Scientist: The target is a PqqD family protein from Sphingomonadales: MHATFVRAPDVPTAEFGDELAVMDLKSGAYIAFNRTAADIWKLLESPRSLEQLCETLERQYRIDPERCREDVEGLLRELEQMGVIHRRDG

The starting nanobody, numbered sequentially along its chain, is: EVQLVESGGGLVQPGGSLRLSCAASGRTFGKYAMGWFRQAPGKGRELVASISRSGFVSYYPDSVEGRFTISRDNAKRMVYLQMNSLRAEDTAVYYCAAFEGFDEDSEPKYWGQGTQVTVSS

Colleague: All structures and binding effects here are computed, not measured.

Scientist: The first step changes the binder's CDR2 with F56I and Y59I. What happens?

Colleague: F56 lies against target N34, T36 and D71, with a backbone hydrogen bond to N34, while Y59 touches target A29. Predicted binding is weaker. The variant has no reliable pose, so contacts cannot say which change is responsible.

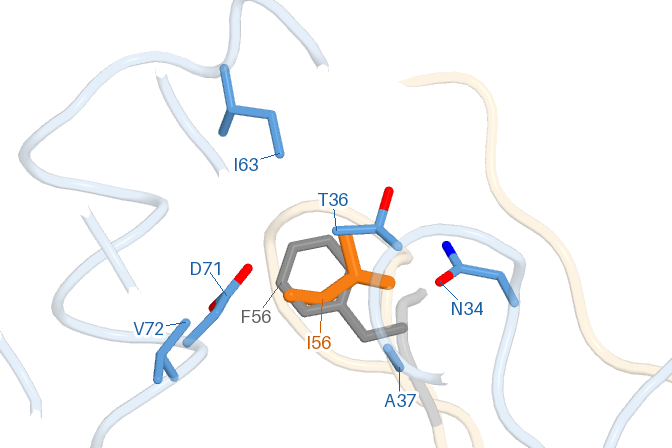
F56I near target N34, T36 and D71, with the old side chain gray, the new one orange and target residues blue. Throughout, dashed lines are the polar contacts of just the one model drawn; the discussion ignores those that don't recur across predictions.

Scientist: What about V57L on the starting design?

Colleague: V57, also in CDR2, rests on target F33 and L75. Predicted affinity increases, making this the running best. Leucine keeps those contacts and reaches target I31, E78 and L79, probably filling this largely hydrophobic patch more completely. Binder F56 also gains target L75, while binder R53 loses its salt bridge to D71.

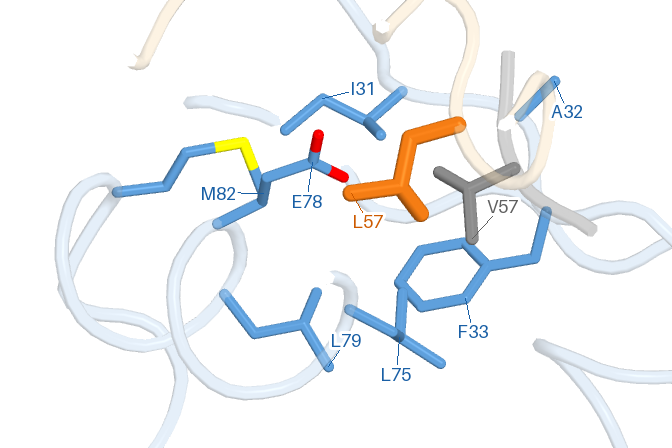
V57L beside target I31, F33, L75, E78 and L79.

Scientist: And R53N, L57F and D103R together?

Colleague: R53 now has no steady partner, L57 occupies that patch, and D103 in CDR3 grazes target Q81. The variant is far less likely to bind, by the model, and its placement is uncertain. A rigid ring may crowd the leucine's site, but the charge changes could also matter.

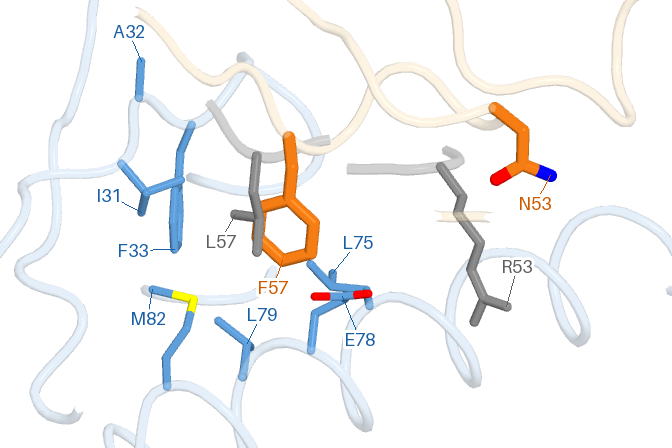
L57F and R53N, with target I31, F33, L75 and L79.

Scientist: Back on the running best, what do M34I and F102I do?

Colleague: Binder M34 in CDR1 makes no lasting contact, and F102 in CDR3 skims target R77 and E78. Predicted affinity is about unchanged. I34 stays disengaged, and I102 only brushes target E70, G74 and R77. Binder R53 and S54 gain polar bonds to target D71 while F56 loses L75, possibly an even trade. Neither change is kept.

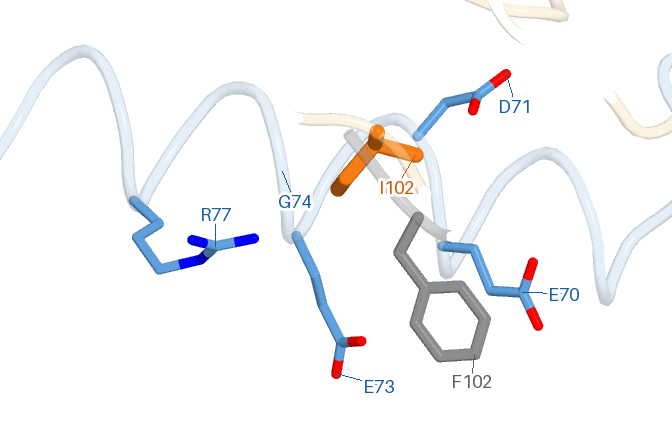
F102I near target E70, G74 and R77, with the old binder laid onto the new pose.

Scientist: Suppose the step is F56Y with Y59W?

Colleague: F56 pairs with the backbone of target N34 and touches D71 and L75; Y59 sits on target A29. The pair is predicted to destabilize the complex greatly, and no dependable pose emerges. Burying tyrosine's hydroxyl could be costly, though that change isn't isolated.

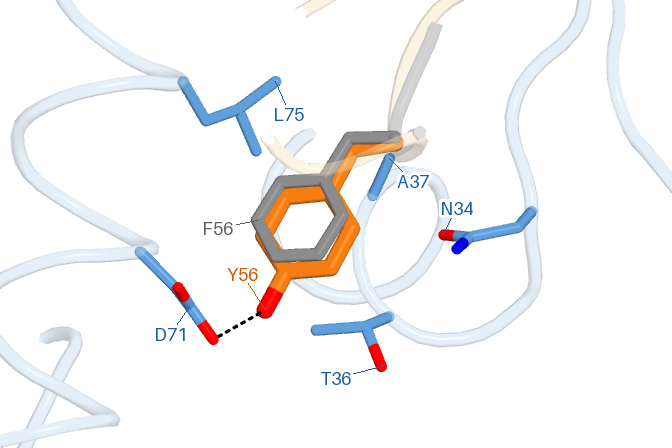
F56Y among target N34, T36, A37, D71 and L75.

Scientist: What does F102I do alone?

Colleague: It replaces the ring that skims target R77 and E78, and predicted binding stays much the same. Isoleucine settles against R77, apparently too peripheral a contact to matter. The running best keeps F102.

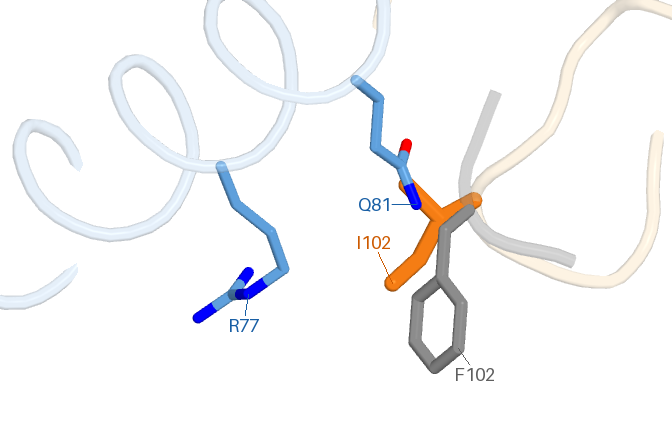
F102I beside target R77 and Q81.

Scientist: How about F56G with L57V?

Colleague: F56 leans on target D71 and L75, and L57 on the patch around target F33. This variant is inferior by the score. Its pose is unresolved, but both changes remove hydrophobic surface, and one undoes the earlier gain from leucine.

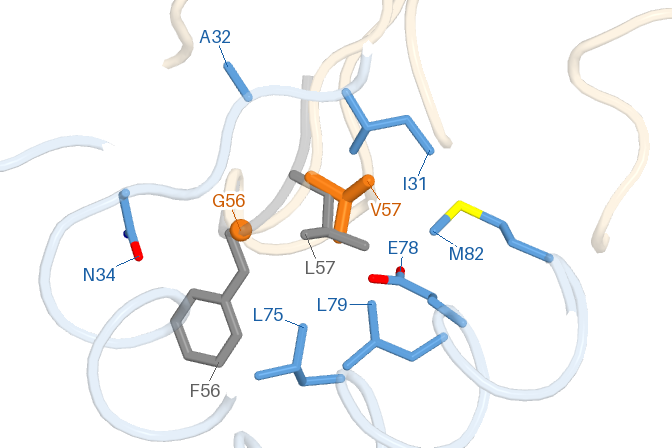
L57V and F56G laid onto the earlier design's pose, with target I31, N34, L75 and L79.

Scientist: And S52G, L57P and Y59F?

Colleague: S52 lightly touches target E78, L57 fills its patch, and Y59 meets target A29. Predicted affinity decreases sharply, with no trustworthy pose. Proline lacks a backbone NH and may distort the stretch of CDR2 that pairs with the target's strand, although the other changes may contribute.

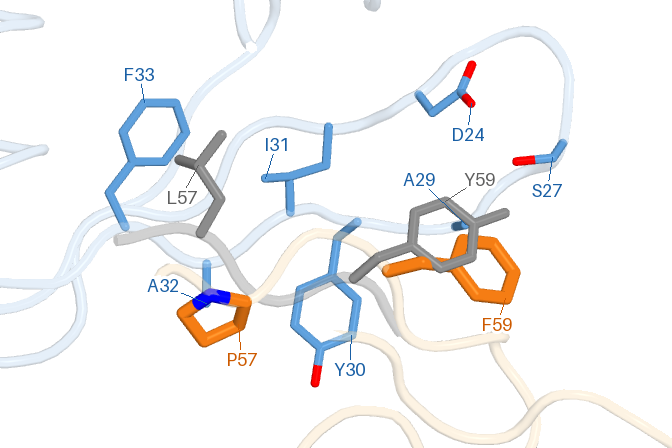
L57P and Y59F laid onto the earlier design's pose, with target A29, Y30, I31, A32 and F33.

Scientist: What comes of S54D, F56W and Y59F?

Colleague: The running best still carries only V57L. Its S54 has no stable contact, F56 meets target N34, D71 and L75, and Y59 touches target A29. Predicted binding is stronger, and all three changes carry forward. W56 keeps the backbone bond and spreads across target N34, T36, I40, D71, V72 and L75, while F59 stays on A29. The larger ring plausibly fills the space between the target's helices, outweighing the like charges of binder D54 and target D71, but this step cannot assign credit.

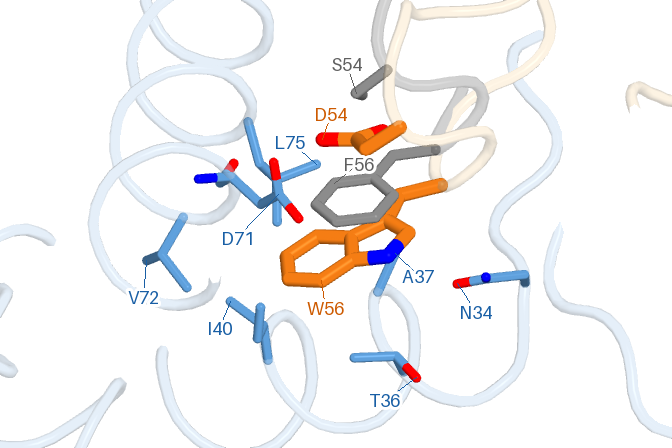
F56W and S54D, with target N34, T36, I40, D71, V72 and L75.

Scientist: Then D54N by itself?

Colleague: D54 presses its carboxylate close to that of target D71. The change is predicted to stabilize the complex and joins the running best. Asparagine is similar in size but neutral, and it hydrogen bonds to D71, likely turning repulsion into attraction.

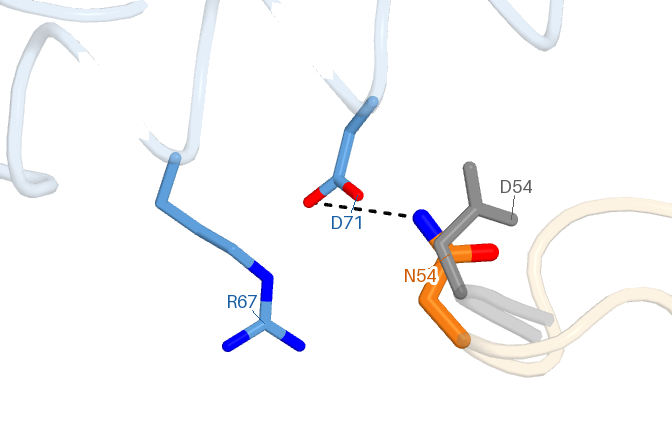
D54N beside target R67 and D71.

Scientist: What about W56L with F59Y?

Colleague: W56 contacts target N34, T36, D71, V72 and L75, and F59 touches target A29 and M82. Predicted binding is much weaker. L56 holds the backbone bond but loses V72, and Y59 trades M82 for target I31. Either loss of hydrophobic contact could contribute.

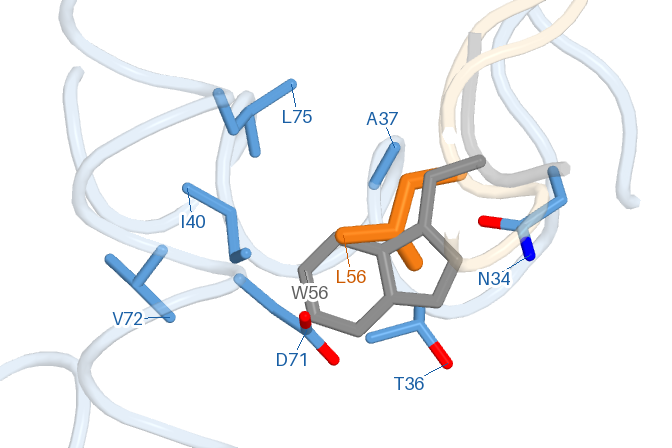
W56L among target N34, T36, D71, V72 and L75.

Scientist: And S58R on the running best?

Colleague: S58 bonds backbone to backbone with target A32. The result is about level by the score, so serine stays. Arginine preserves that bond, lies against A32 and forms a salt bridge with target E19. The cost of desolvating and ordering its long side chain may cancel the benefit.

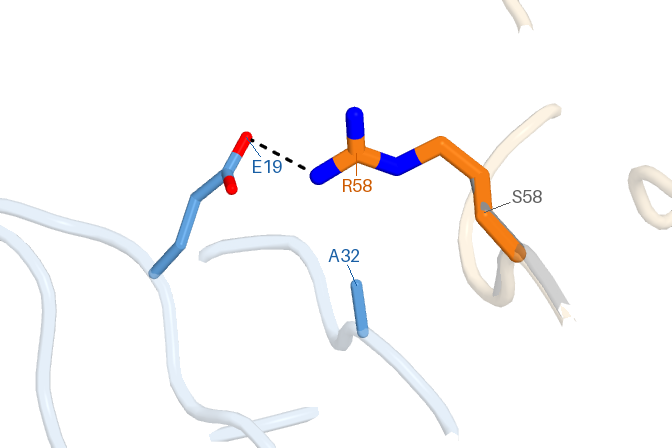
S58R with target E19 and A32.

Scientist: What if W56L comes alone?

Colleague: W56 again spans from target N34 and T36 to D71, V72 and L75. Predicted affinity decreases steeply. Leucine retains the backbone bond but no longer nestles against N34 or V72. This isolates position 56 and suggests that hydrophobicity is not enough without a broad ring to fill the site.

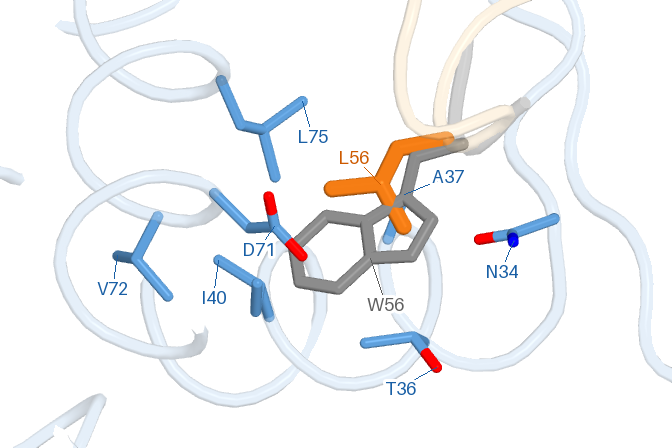
W56L with target N34, T36, I40, V72 and L75.

Scientist: How do F59W and F99L fare?

Colleague: F59 rests on target A29 and M82, while F99 in CDR3 has no consistent target contact. This design is more likely to bind, by the model, and becomes the running best. W59 touches only A29 and L99 stays off the target, so the contacts don't explain the gain or show which change supplies it.

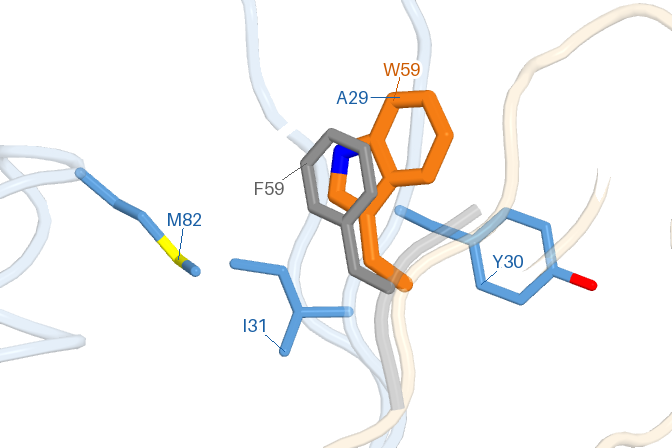
F59W near target A29, Y30, I31 and M82.

Scientist: What happens with G55Y and W56H?

Colleague: G55 just reaches target N34, and W56 occupies its site by target V72. The variant is far inferior by the score. Y55 merely grazes N34 and D71. H56 adds hydrogen bonds to both but loses V72; binder N54 also lets go of D71, and L57 of target L79. Binder W59 and F102 gain target I31. The new contacts seem a poor substitute for tryptophan's bulk, though replacing glycine may also strain the loop.

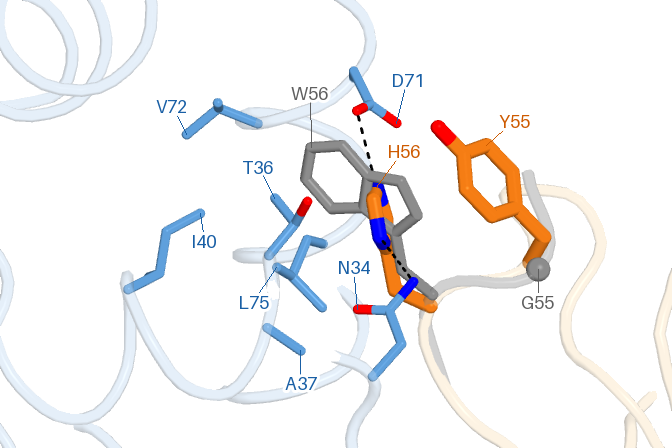
W56H and G55Y, with target N34, T36, D71, V72 and L75.

Scientist: And S52K, R53I and F102W?

Colleague: S52 brushes target E78, R53 has no regular partner, and F102 now lies on target E78 and M82. Predicted affinity hardly moves, and none is kept. K52 forms a salt bridge with E78, W102 hydrogen bonds to E78 and touches target I31, and I53 remains free. Binder W56 gains target A37 and I40 while L57 loses L79, so gains and losses may balance.

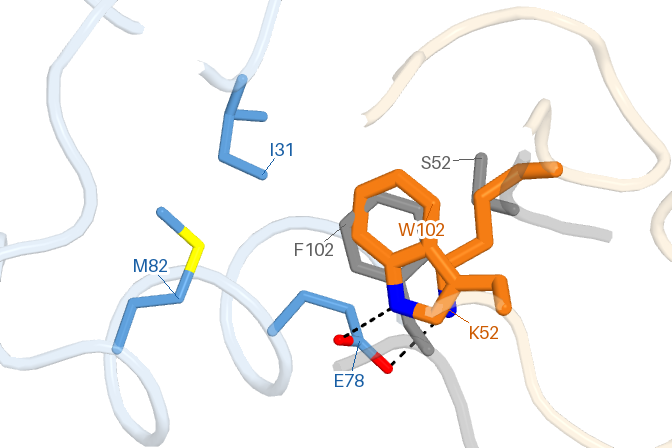
F102W and S52K beside target I31, E78 and M82.

Scientist: Which design is best overall?

Colleague: The one carrying S54N, F56W, V57L, Y59W and F99L. Its predicted binding is far stronger than the starting design's, and its interface is modelled with confidence: EVQLVESGGGLVQPGGSLRLSCAASGRTFGKYAMGWFRQAPGKGRELVASISRNGWLSWYPDSVEGRFTISRDNAKRMVYLQMNSLRAEDTAVYYCAALEGFDEDSEPKYWGQGTQVTVSS

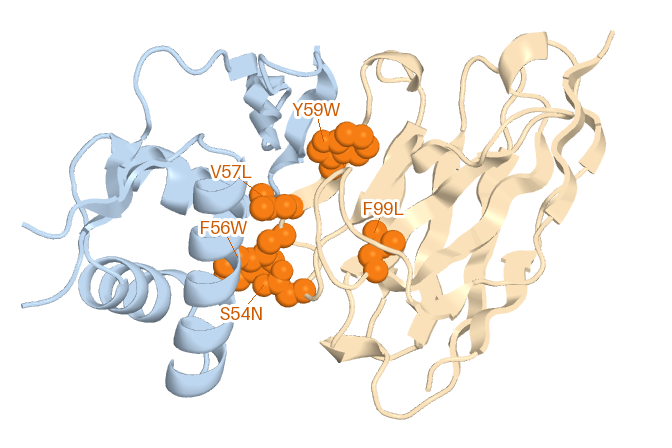
The final complex, with the target pale blue, the binder pale orange and side chains that differ from the start as orange spheres.

Scientist: So what does this target want from a binder?

Colleague: The predictions favor an interface built around CDR2, with the backbones of binder 56, 58 and 60 bonded to target N34, A32 and Y30. They favor tryptophan at 56, reaching target V72 and L75, and leucine at 57, against target I31, F33 and L79. At 54 they prefer a neutral hydrogen bond partner for target D71. An aromatic residue at 59 covers target A29, though tryptophan's gain there is inseparable from F99L.

They disfavor shrinking 56 or 57 and placing an acid beside target D71. Tyrosine or histidine at 56 and phenylalanine or proline at 57 appear only in combinations with much weaker predicted binding. Added salt bridges from binder 52 or 58, and the replacements at 102, bring no clear predicted benefit.